# Substitutions in a nanobody directed at a Cellvibrionales thioesterase family protein

A tryptophan in a helix, close to a β-strand with backbone groups free for pairing, marked the site on the target, a thioesterase family protein from Cellvibrionales. The sequence used may represent one domain of that protein.

Target sequence: MYSCTIRPRFNETDALGHISNTVLPSWFESARAPLFEDIIPSWTIANWPIILAHFEVDFLQQIFLGADVTITTQIQKVGNASFTVYHEAFQSNKKVAAGNAVLVFFDFKTQKTTAIPDDIRAILESNLG

Starting nanobody (VHH) sequence: QVQLQESGGGLVQPGGSLRLSCAASGFTFSDYNMSWVRQAPGEGREWVSRITGDGYITYYADSVKGRFTIARDNVKNTLYLLMDSLKSDDTAVYYCARFKGPGGRNLEGGYWGQGTQVTVSS

Predicted starting complex, target first:
């Protein structure tokens, strides 16, 4: 399981004290960074082999300025060319949002999906939640 | 020239607290993510924590979650590690480091300080 902590900012509010729901996809994207560094430790923009094919976010409770948000990330499913990550967001020990993302290994030169390499598959499967 | 200088280490009893500092110079501090890395005697280096250049996101190793807090002051060009509930397993030299990643598998190619010793023993 991976985690990160986000300090909400005033410019992320829709109104005083309430964080806009629109930040959650970006927060979940940032929360995936440690996972990507485990599976692609030498990545560059030129050799990035993964696309985001789908994501969903459930907004469960209001998120407020003034307290940090912790996001957990775990692997929900591992397919042949894709894997699904699951995220939970917590503020003040309450689950405020949840979501998932489907990530696909992709060769940008051939424009085709590729199977998950065996060493990467092992890392993903060791992190199944 | 990039320089990182750690301070604030020392001897502390289990359950105790320390605050480490790292003075940065020779680069635009706020443009870079910063990390703490530690090395226990006879062990390899272990990434501990990372903070983004603007302080927006922090990352922690599982071994320190809930006990350590990374912070930065971009006006004073200083990185901090607040360590609470210290255990004997936290005994190590602690390094301030500038890397691109959160410190998983790629601890090379970064800029390092000289380190500060933290010793946790009763």
């Amino acid at each position: 399981m991976y985690s990160c902590t986000i300090r909400p900012r005033f410019n992320e509010t829709d109104a005083l004290g309430h964080i806009s729901n629109t930040v959650l996809p970006s927060w979940f994207e940032s929360a995936r960074a440690p996972l990507f560094e485990d599976i692609i430790p030498s990545w560059t923009i030129a050799n990035w082999p993964i696309i985001l094919a789908h994501f969903e976010v459930d907004f469960l409770q209001q998120i407020f300025l003034g307290a940090d948000v912790t996001i957990t990330t775990q692997i929900q499913k591992v397919g042949n060319a894709s894997f699904t990550v699951y995220h939970e967001a917590f503020q003040s020990n309450k689950k405020v949002a949840a979501g998932n993302a489907v990530l696909v290994f992709f060769d940008f030169k051939t424009q085709k999906t590729t199977a998950i390499p065996d060493d990467i598959r092992a890392i993903l499967e060791s992190n199944l939640g | 020239q990039v320089q990182l200088q750690e301070s604030g280490g020392g001897l502390v009893q289990p359950g105790g607290s320390l605050r480490l500092s790292c003075a940065a110079s020779g680069f635009t501090f706020s443009d870079y993510n910063m990390s703490w890395v530690r090395q226990a005697p006879g062990e390899g280096r272990e990434w501990v924590s990372r903070i983004t250049g603007d302080g927006y996101i922090t990352y922690y190793a599982d071994s320190v979650k809930g006990r350590f807090t990374i912070a930065r002051d971009n006006v004073k060009n200083t990185l901090y590690l607040l360590m609470d509930s210290l255990k004997s397993d936290d005994t190590a030299v602690y390094y301030c480091a500038r890397f691109k990643g959160p410190g998983g598998r790629n601890l090379e190619g970064g800029y390092w300080g000289q380190g500060t010793q933290v010793t946790v023993s009763s």

Residues are numbered sequentially along each chain, not by an antibody scheme. All structures and outcomes reflect a computed picture of the interface, and none was measured in a laboratory.

The starting nanobody engaged the target mainly through CDR2. Its Tyr56 and Thr58 formed backbone hydrogen bonds with target Arg7 and Thr5, and Tyr56 also reached the tryptophan, Trp27. Binder Ile57 lay against target Cys4 and Ile6, while Tyr59 spanned strand and helix. Salt bridges joined binder Arg50 to target Glu37 and binder Asp54 to target Arg9, and framework Lys65 hydrogen-bonded to target Ser3. Each variant was built from and compared with the working design, the best obtained up to that point.

## Tyr59Glu

Binder Tyr59 rested on target Cys4, Ala33 and Pro34 and hydrogen-bonded to the backbone of Ser30. Its replacement by glutamate was predicted to be strongly deleterious and was discarded. The variant could not be placed reliably on the target, probably because a carboxylate is a poor substitute for a ring covering a largely nonpolar patch.

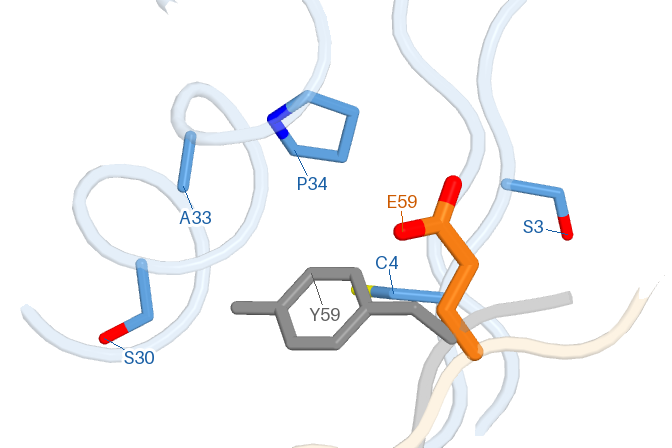
Tyr59Glu is shown with the old side chain in gray, the new one in orange and target Ser3, Cys4, Ser30, Ala33 and Pro34 in blue. Dashes in these pictures mark polar contacts in a single prediction; only those that persist from model to model count as bonds in the text.

## Thr58Ile, Lys100Leu, Asn106Gly and Gly110Arg

Binder Thr58 paired with the backbone of target Thr5. In CDR3, Asn106 grazed target Pro41, while Lys100 and Gly110 had no consistent partner. The four substitutions together gave a large predicted loss and were dropped. No dependable binding mode emerged, and the loss could not be assigned to any one change.

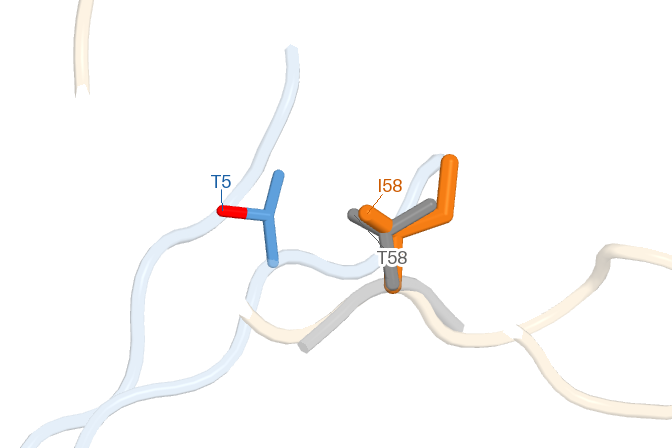
Thr58Ile is shown beside target Thr5.

## Gly101Leu

Gly101 in CDR3 made no persistent contact with the target. With leucine there, the variant scored below the working design and was set aside. Its placement was uncertain, so contacts offered no explanation, although a bulky residue might have altered the shape of the loop.

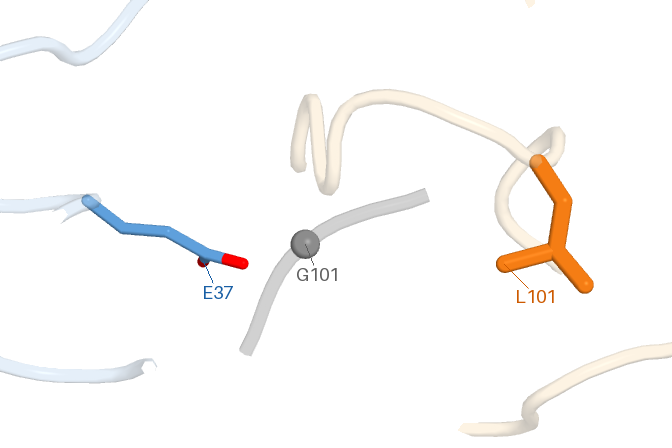
Gly101Leu is overlaid on the earlier design's pose, near target Glu37.

## Gly104Ser

Gly104, also in CDR3, likewise lacked a regular partner on the target. Serine was predicted to be deleterious, and glycine was kept. The complex was not modelled with confidence, which left the cause unresolved.

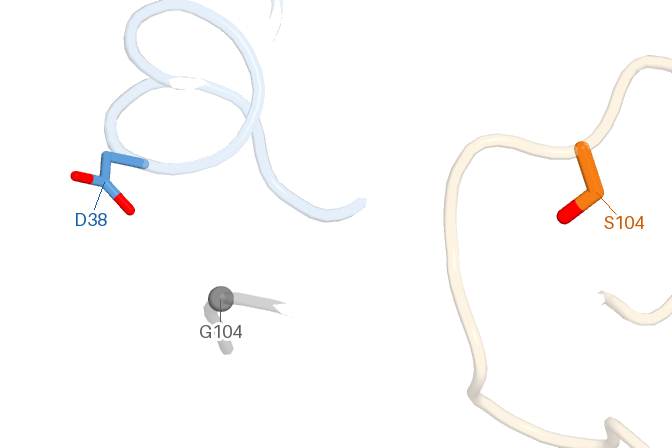
Gly104Ser is overlaid on the earlier design's pose, near target Asp38.

## Thr58Ser

This substitution removed a methyl group from binder Thr58, whose backbone hydrogen-bonded to that of target Thr5. It produced a predicted gain, and the variant became the working design. Ser58 made the same backbone bond, so the contacts did not account for the improvement.

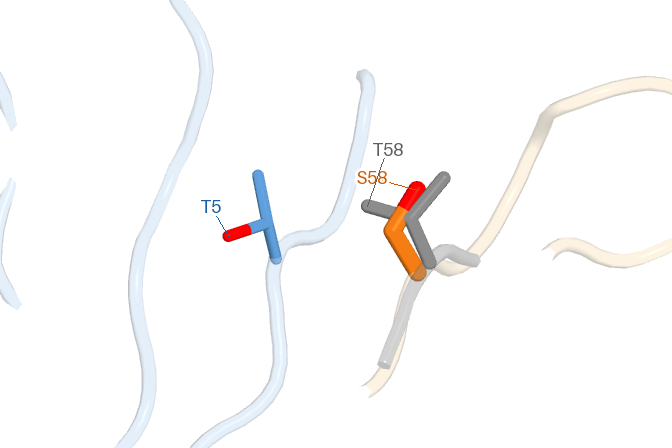
Thr58Ser is shown beside target Thr5.

## Pro102Phe

Pro102 in CDR3 lay against target Trp43. Changing it to phenylalanine was predicted to be neutral, and the working design retained proline. The new ring settled on target Ala33 and Glu37 instead, apparently exchanging one contact surface for another of similar value.

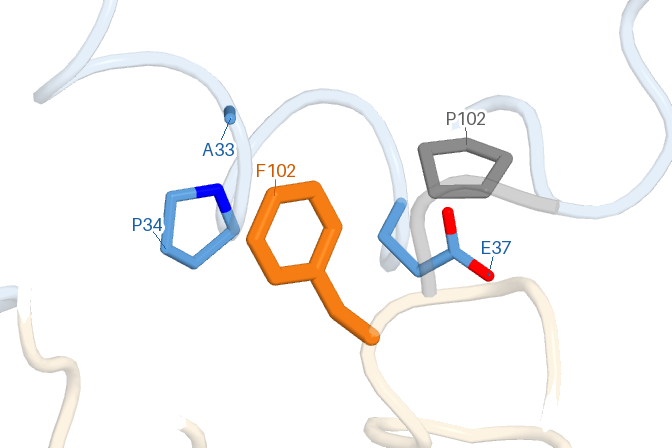
Pro102Phe is shown with target Ala33, Pro34 and Glu37, with the old binder superimposed on the new pose.

## Tyr56Val

Binder Tyr56 contacted target Ile6, Arg7, Arg9 and Glu12, paired with the Arg7 backbone, and hydrogen-bonded to Glu12 and Trp27. The valine variant scored far below the working design and was rejected. It had no well-defined position on the target. Valine is short and lacks a hydroxyl, so it probably could neither fill the space nor satisfy the polar partners.

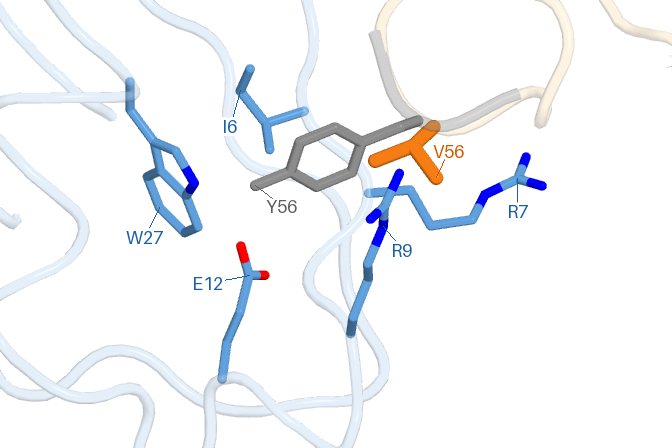
Tyr56Val is overlaid on the earlier design's pose, among target Ile6, Arg7, Arg9, Glu12 and Trp27.

## Ser58Thr, Phe99Leu, Gly104Ser and Glu108Ala

Binder Ser58 paired with target Thr5, whereas Phe99, Gly104 and Glu108 in CDR3 had no stable target contacts. The combination gave a predicted loss and was not carried forward.

Thr58 preserved the backbone bond, Ser104 brushed target Glu37 and Asp38, and Leu99 and Ala108 remained unengaged. Binder Arg105 lost its packing against target Pro34 and Glu37. Threonine at 58 and serine at 104 had each been the poorer option in single comparisons, making them plausible contributors, but this variant did not separate the four effects.

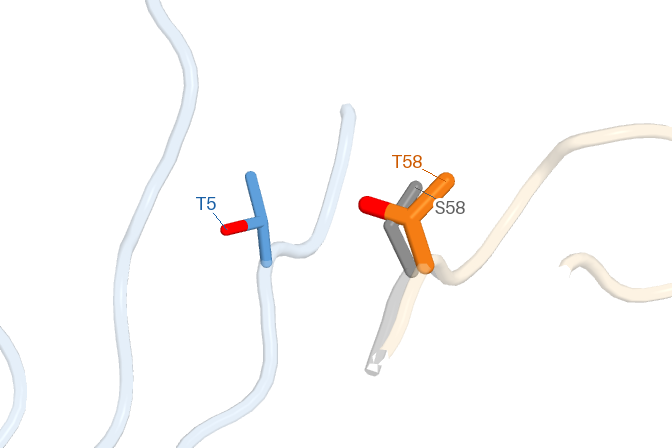
Ser58Thr is shown beside target Thr5.

## Gly53Ser

Although within CDR2, Gly53 did not consistently touch the target. Serine was predicted to be neutral and was not adopted from this variant. It found no partner either, suggesting room for a small side chain that added little.

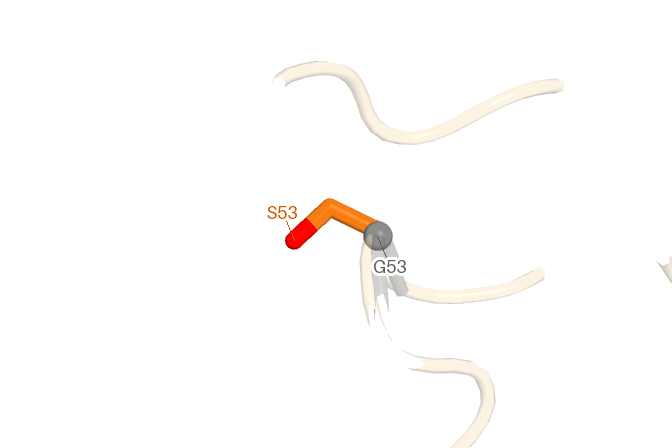
Gly53Ser is shown with no target residue near enough to draw.

## Gly53Ser, Gly55Gln, Pro102Phe and Glu108Gly

Binder Gly55 lightly touched target Arg7 and binder Pro102 lay on target Trp43, while Gly53 and Glu108 had no lasting contacts. This variant scored above the working design and replaced it, bringing all four substitutions forward.

Gln55 hydrogen-bonded to target Arg7, Phe102 skimmed target Ala33 and Glu37, and Ser53 and Gly108 gained no partners. The glutamine amide is a suitable hydrogen-bond partner for arginine and may have helped. Gly53Ser and Pro102Phe had been neutral alone, but neither Gly55Gln nor Glu108Gly was isolated, so the gain could be credited only to the set.

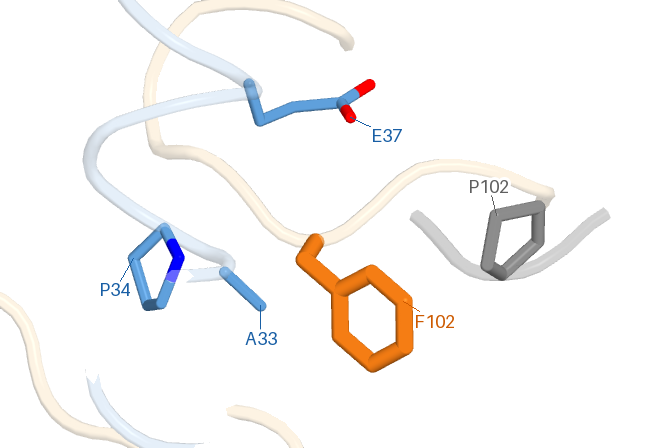
Pro102Phe is shown near target Ala33, Pro34 and Glu37, with the old binder superimposed on the new pose.

## Asp31Ser

Asp31 in CDR1 had no sustained contact with the target. Serine brought neither a predicted gain nor a loss, and aspartate stayed. Ser31 was equally uninvolved, and a new contact between binder Phe102 and target Pro34 made no evident difference.

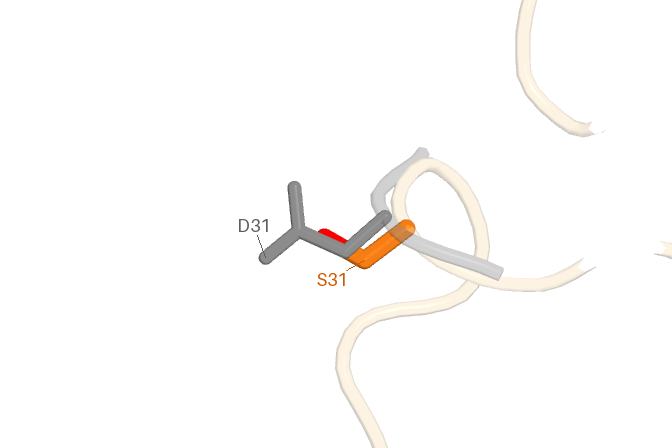
Asp31Ser is shown with no target residue within drawing range.

## Asp54Tyr

Asp54 in CDR2 formed a salt bridge with target Arg9. Tyrosine in its place was predicted to be strongly deleterious, leaving the working design unchanged. No reliable complex was obtained. Removal of the charge pair was a likely cause, although the bulk of the ring may also have interfered.

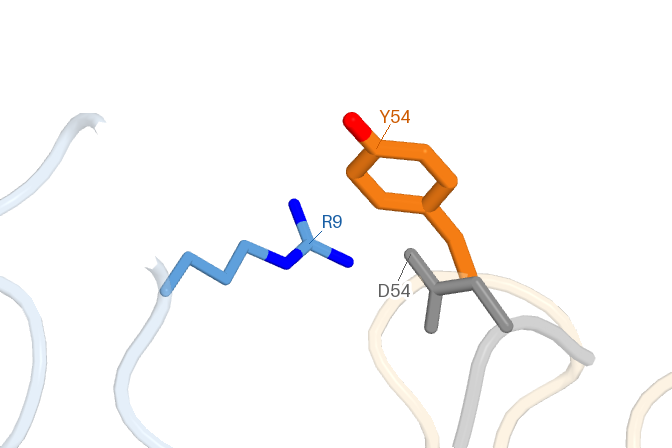
Asp54Tyr is overlaid on the earlier design's pose, beside target Arg9.

## Tyr56Arg

Binder Tyr56 sat among target Ile6, Arg7, Arg9 and Glu12, with hydrogen bonds to Glu12, Trp27 and the Arg7 backbone. Substituting arginine led to a predicted loss, and tyrosine was retained.

Arg56 kept the backbone pairing and the packing against target Ile6 and Arg9, added a further bond to the Arg7 backbone, and formed a salt bridge with Glu12. However, the Trp27 bond disappeared, as did the bond from binder Gln55 to target Arg7, and the new positive charge lay close to target Arg9. Repulsion and the missing ring probably outweighed the salt bridge.

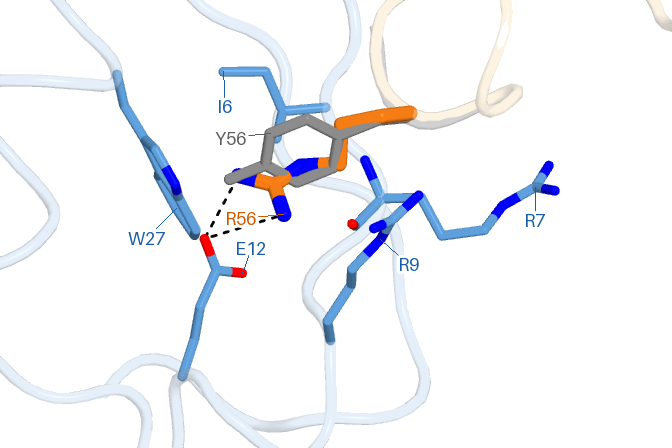
Tyr56Arg is shown among target Ile6, Arg7, Arg9, Glu12 and Trp27.

## Gly104Arg

Binder Gly104 still had no regular contact with the target. Arginine at this position was predicted to be beneficial and entered the working design.

Arg104 lay against target Tyr2, Pro34 and Asp38 and formed a salt bridge with Asp38. Binder Arg105 gave up its own salt bridge to Asp38 and bonded to that residue's backbone, while binder Asn106 lost a hydrogen bond to the backbone of target Pro41. Binder Tyr59 and Phe102 gained packing against target Ser30 and Pro34, respectively. Because the salt bridge had merely changed hands, the benefit may have come from broader packing by a long side chain, which serine could not have supplied.

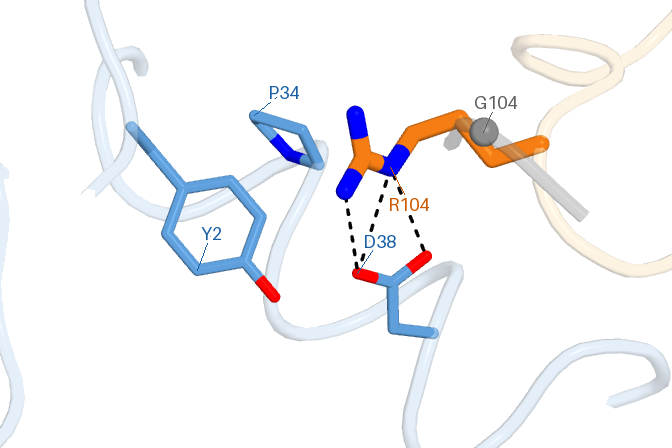
Gly104Arg is shown with target Tyr2, Pro34 and Asp38.

## Phe99Leu

Phe99, near the start of CDR3, did not engage the target in any stable way. The leucine variant scored level with the working design and was not kept. Leu99 also lacked contacts, suggesting that either hydrophobic residue was adequate there.

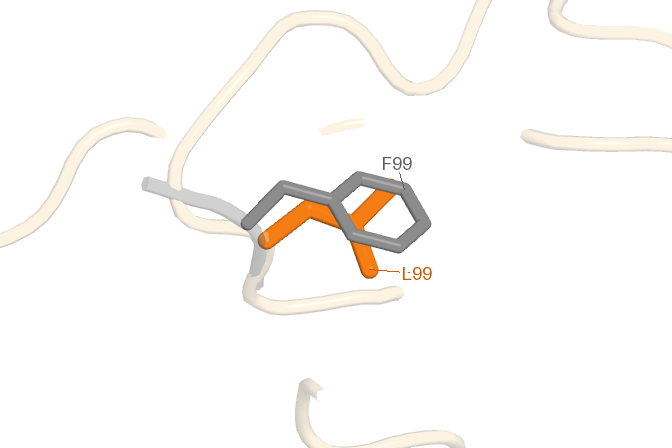
Phe99Leu is shown with no target residue close enough to include.

## Asp31Ser in the Arg104 background

Binder Asp31, still without a target partner, was again replaced by serine. The substitution was predicted to be neutral, and the working design stood. Ser31 made no steady contact, and binder Tyr59 lost its packing against target Ser30 at no apparent cost.

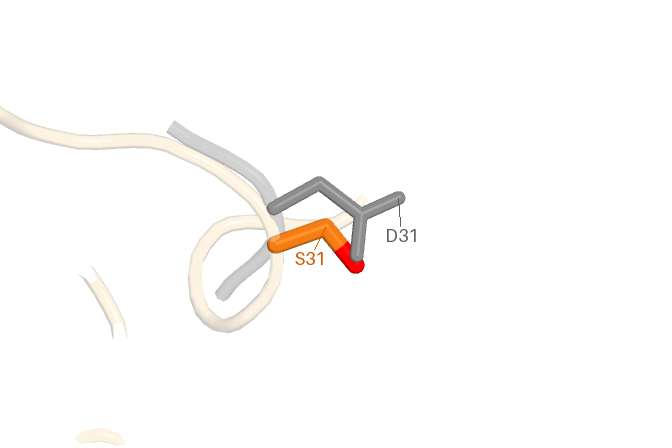
Asp31Ser is shown without target residues, none being near enough to draw.

## The final design and what the predictions favored

The best design overall was the Gly104Arg variant, which also carried Gly53Ser, Gly55Gln, Thr58Ser, Pro102Phe and Glu108Gly. It scored far above the starting nanobody, and its interface was predicted with confidence.

Final sequence: QVQLQESGGGLVQPGGSLRLSCAASGFTFSDYNMSWVRQAPGEGREWVSRITSDQYISYYADSVKGRFTIARDNVKNTLYLLMDSLKSDDTAVYYCARFKGFGRRNLGGGYWGQGTQVTVSS

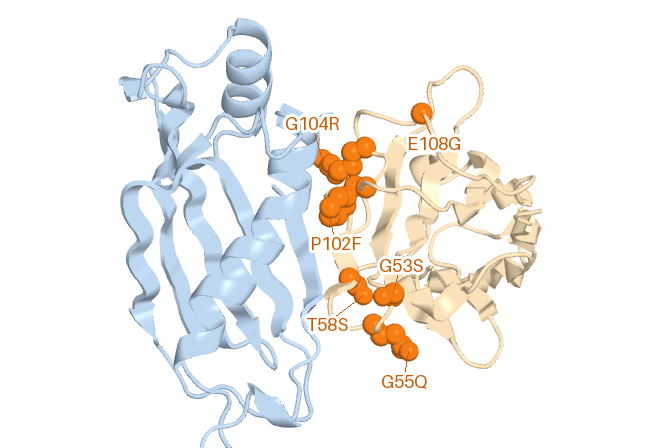
The final complex is shown with the target in pale blue, the binder in pale orange and side chains that differ from the start as orange spheres.

The predictions favored a binder that paired its backbone along the target's N-terminal strand, with binder Tyr56, Ser58 and Tyr60 facing target Arg7, Thr5 and Ser3. Binder Ile57 covered target Cys4 and Ile6, and framework Asp62 and Lys65 rested on target Met1 and Ser3. Three side chains appeared especially important: a tyrosine at 56 to pack and bond to target Glu12 and Trp27, a tyrosine at 59 over the patch around target Ala33, and an acidic residue at 54 opposite target Arg9. Serine was preferred to threonine at 58, and glutamine at 55 added a bond to target Arg7, though its separate value was untested.

In CDR3, the predictions favored a long, positive side chain at 104 reaching target Asp38, with Phe102 and Arg105 contacting the same helical region. They disfavored glutamate at 59, tyrosine at 54, valine or arginine at 56, leucine at 101 and serine at 104. Modest single substitutions at the noncontacting positions 31, 53 and 99 offered no predicted advantage.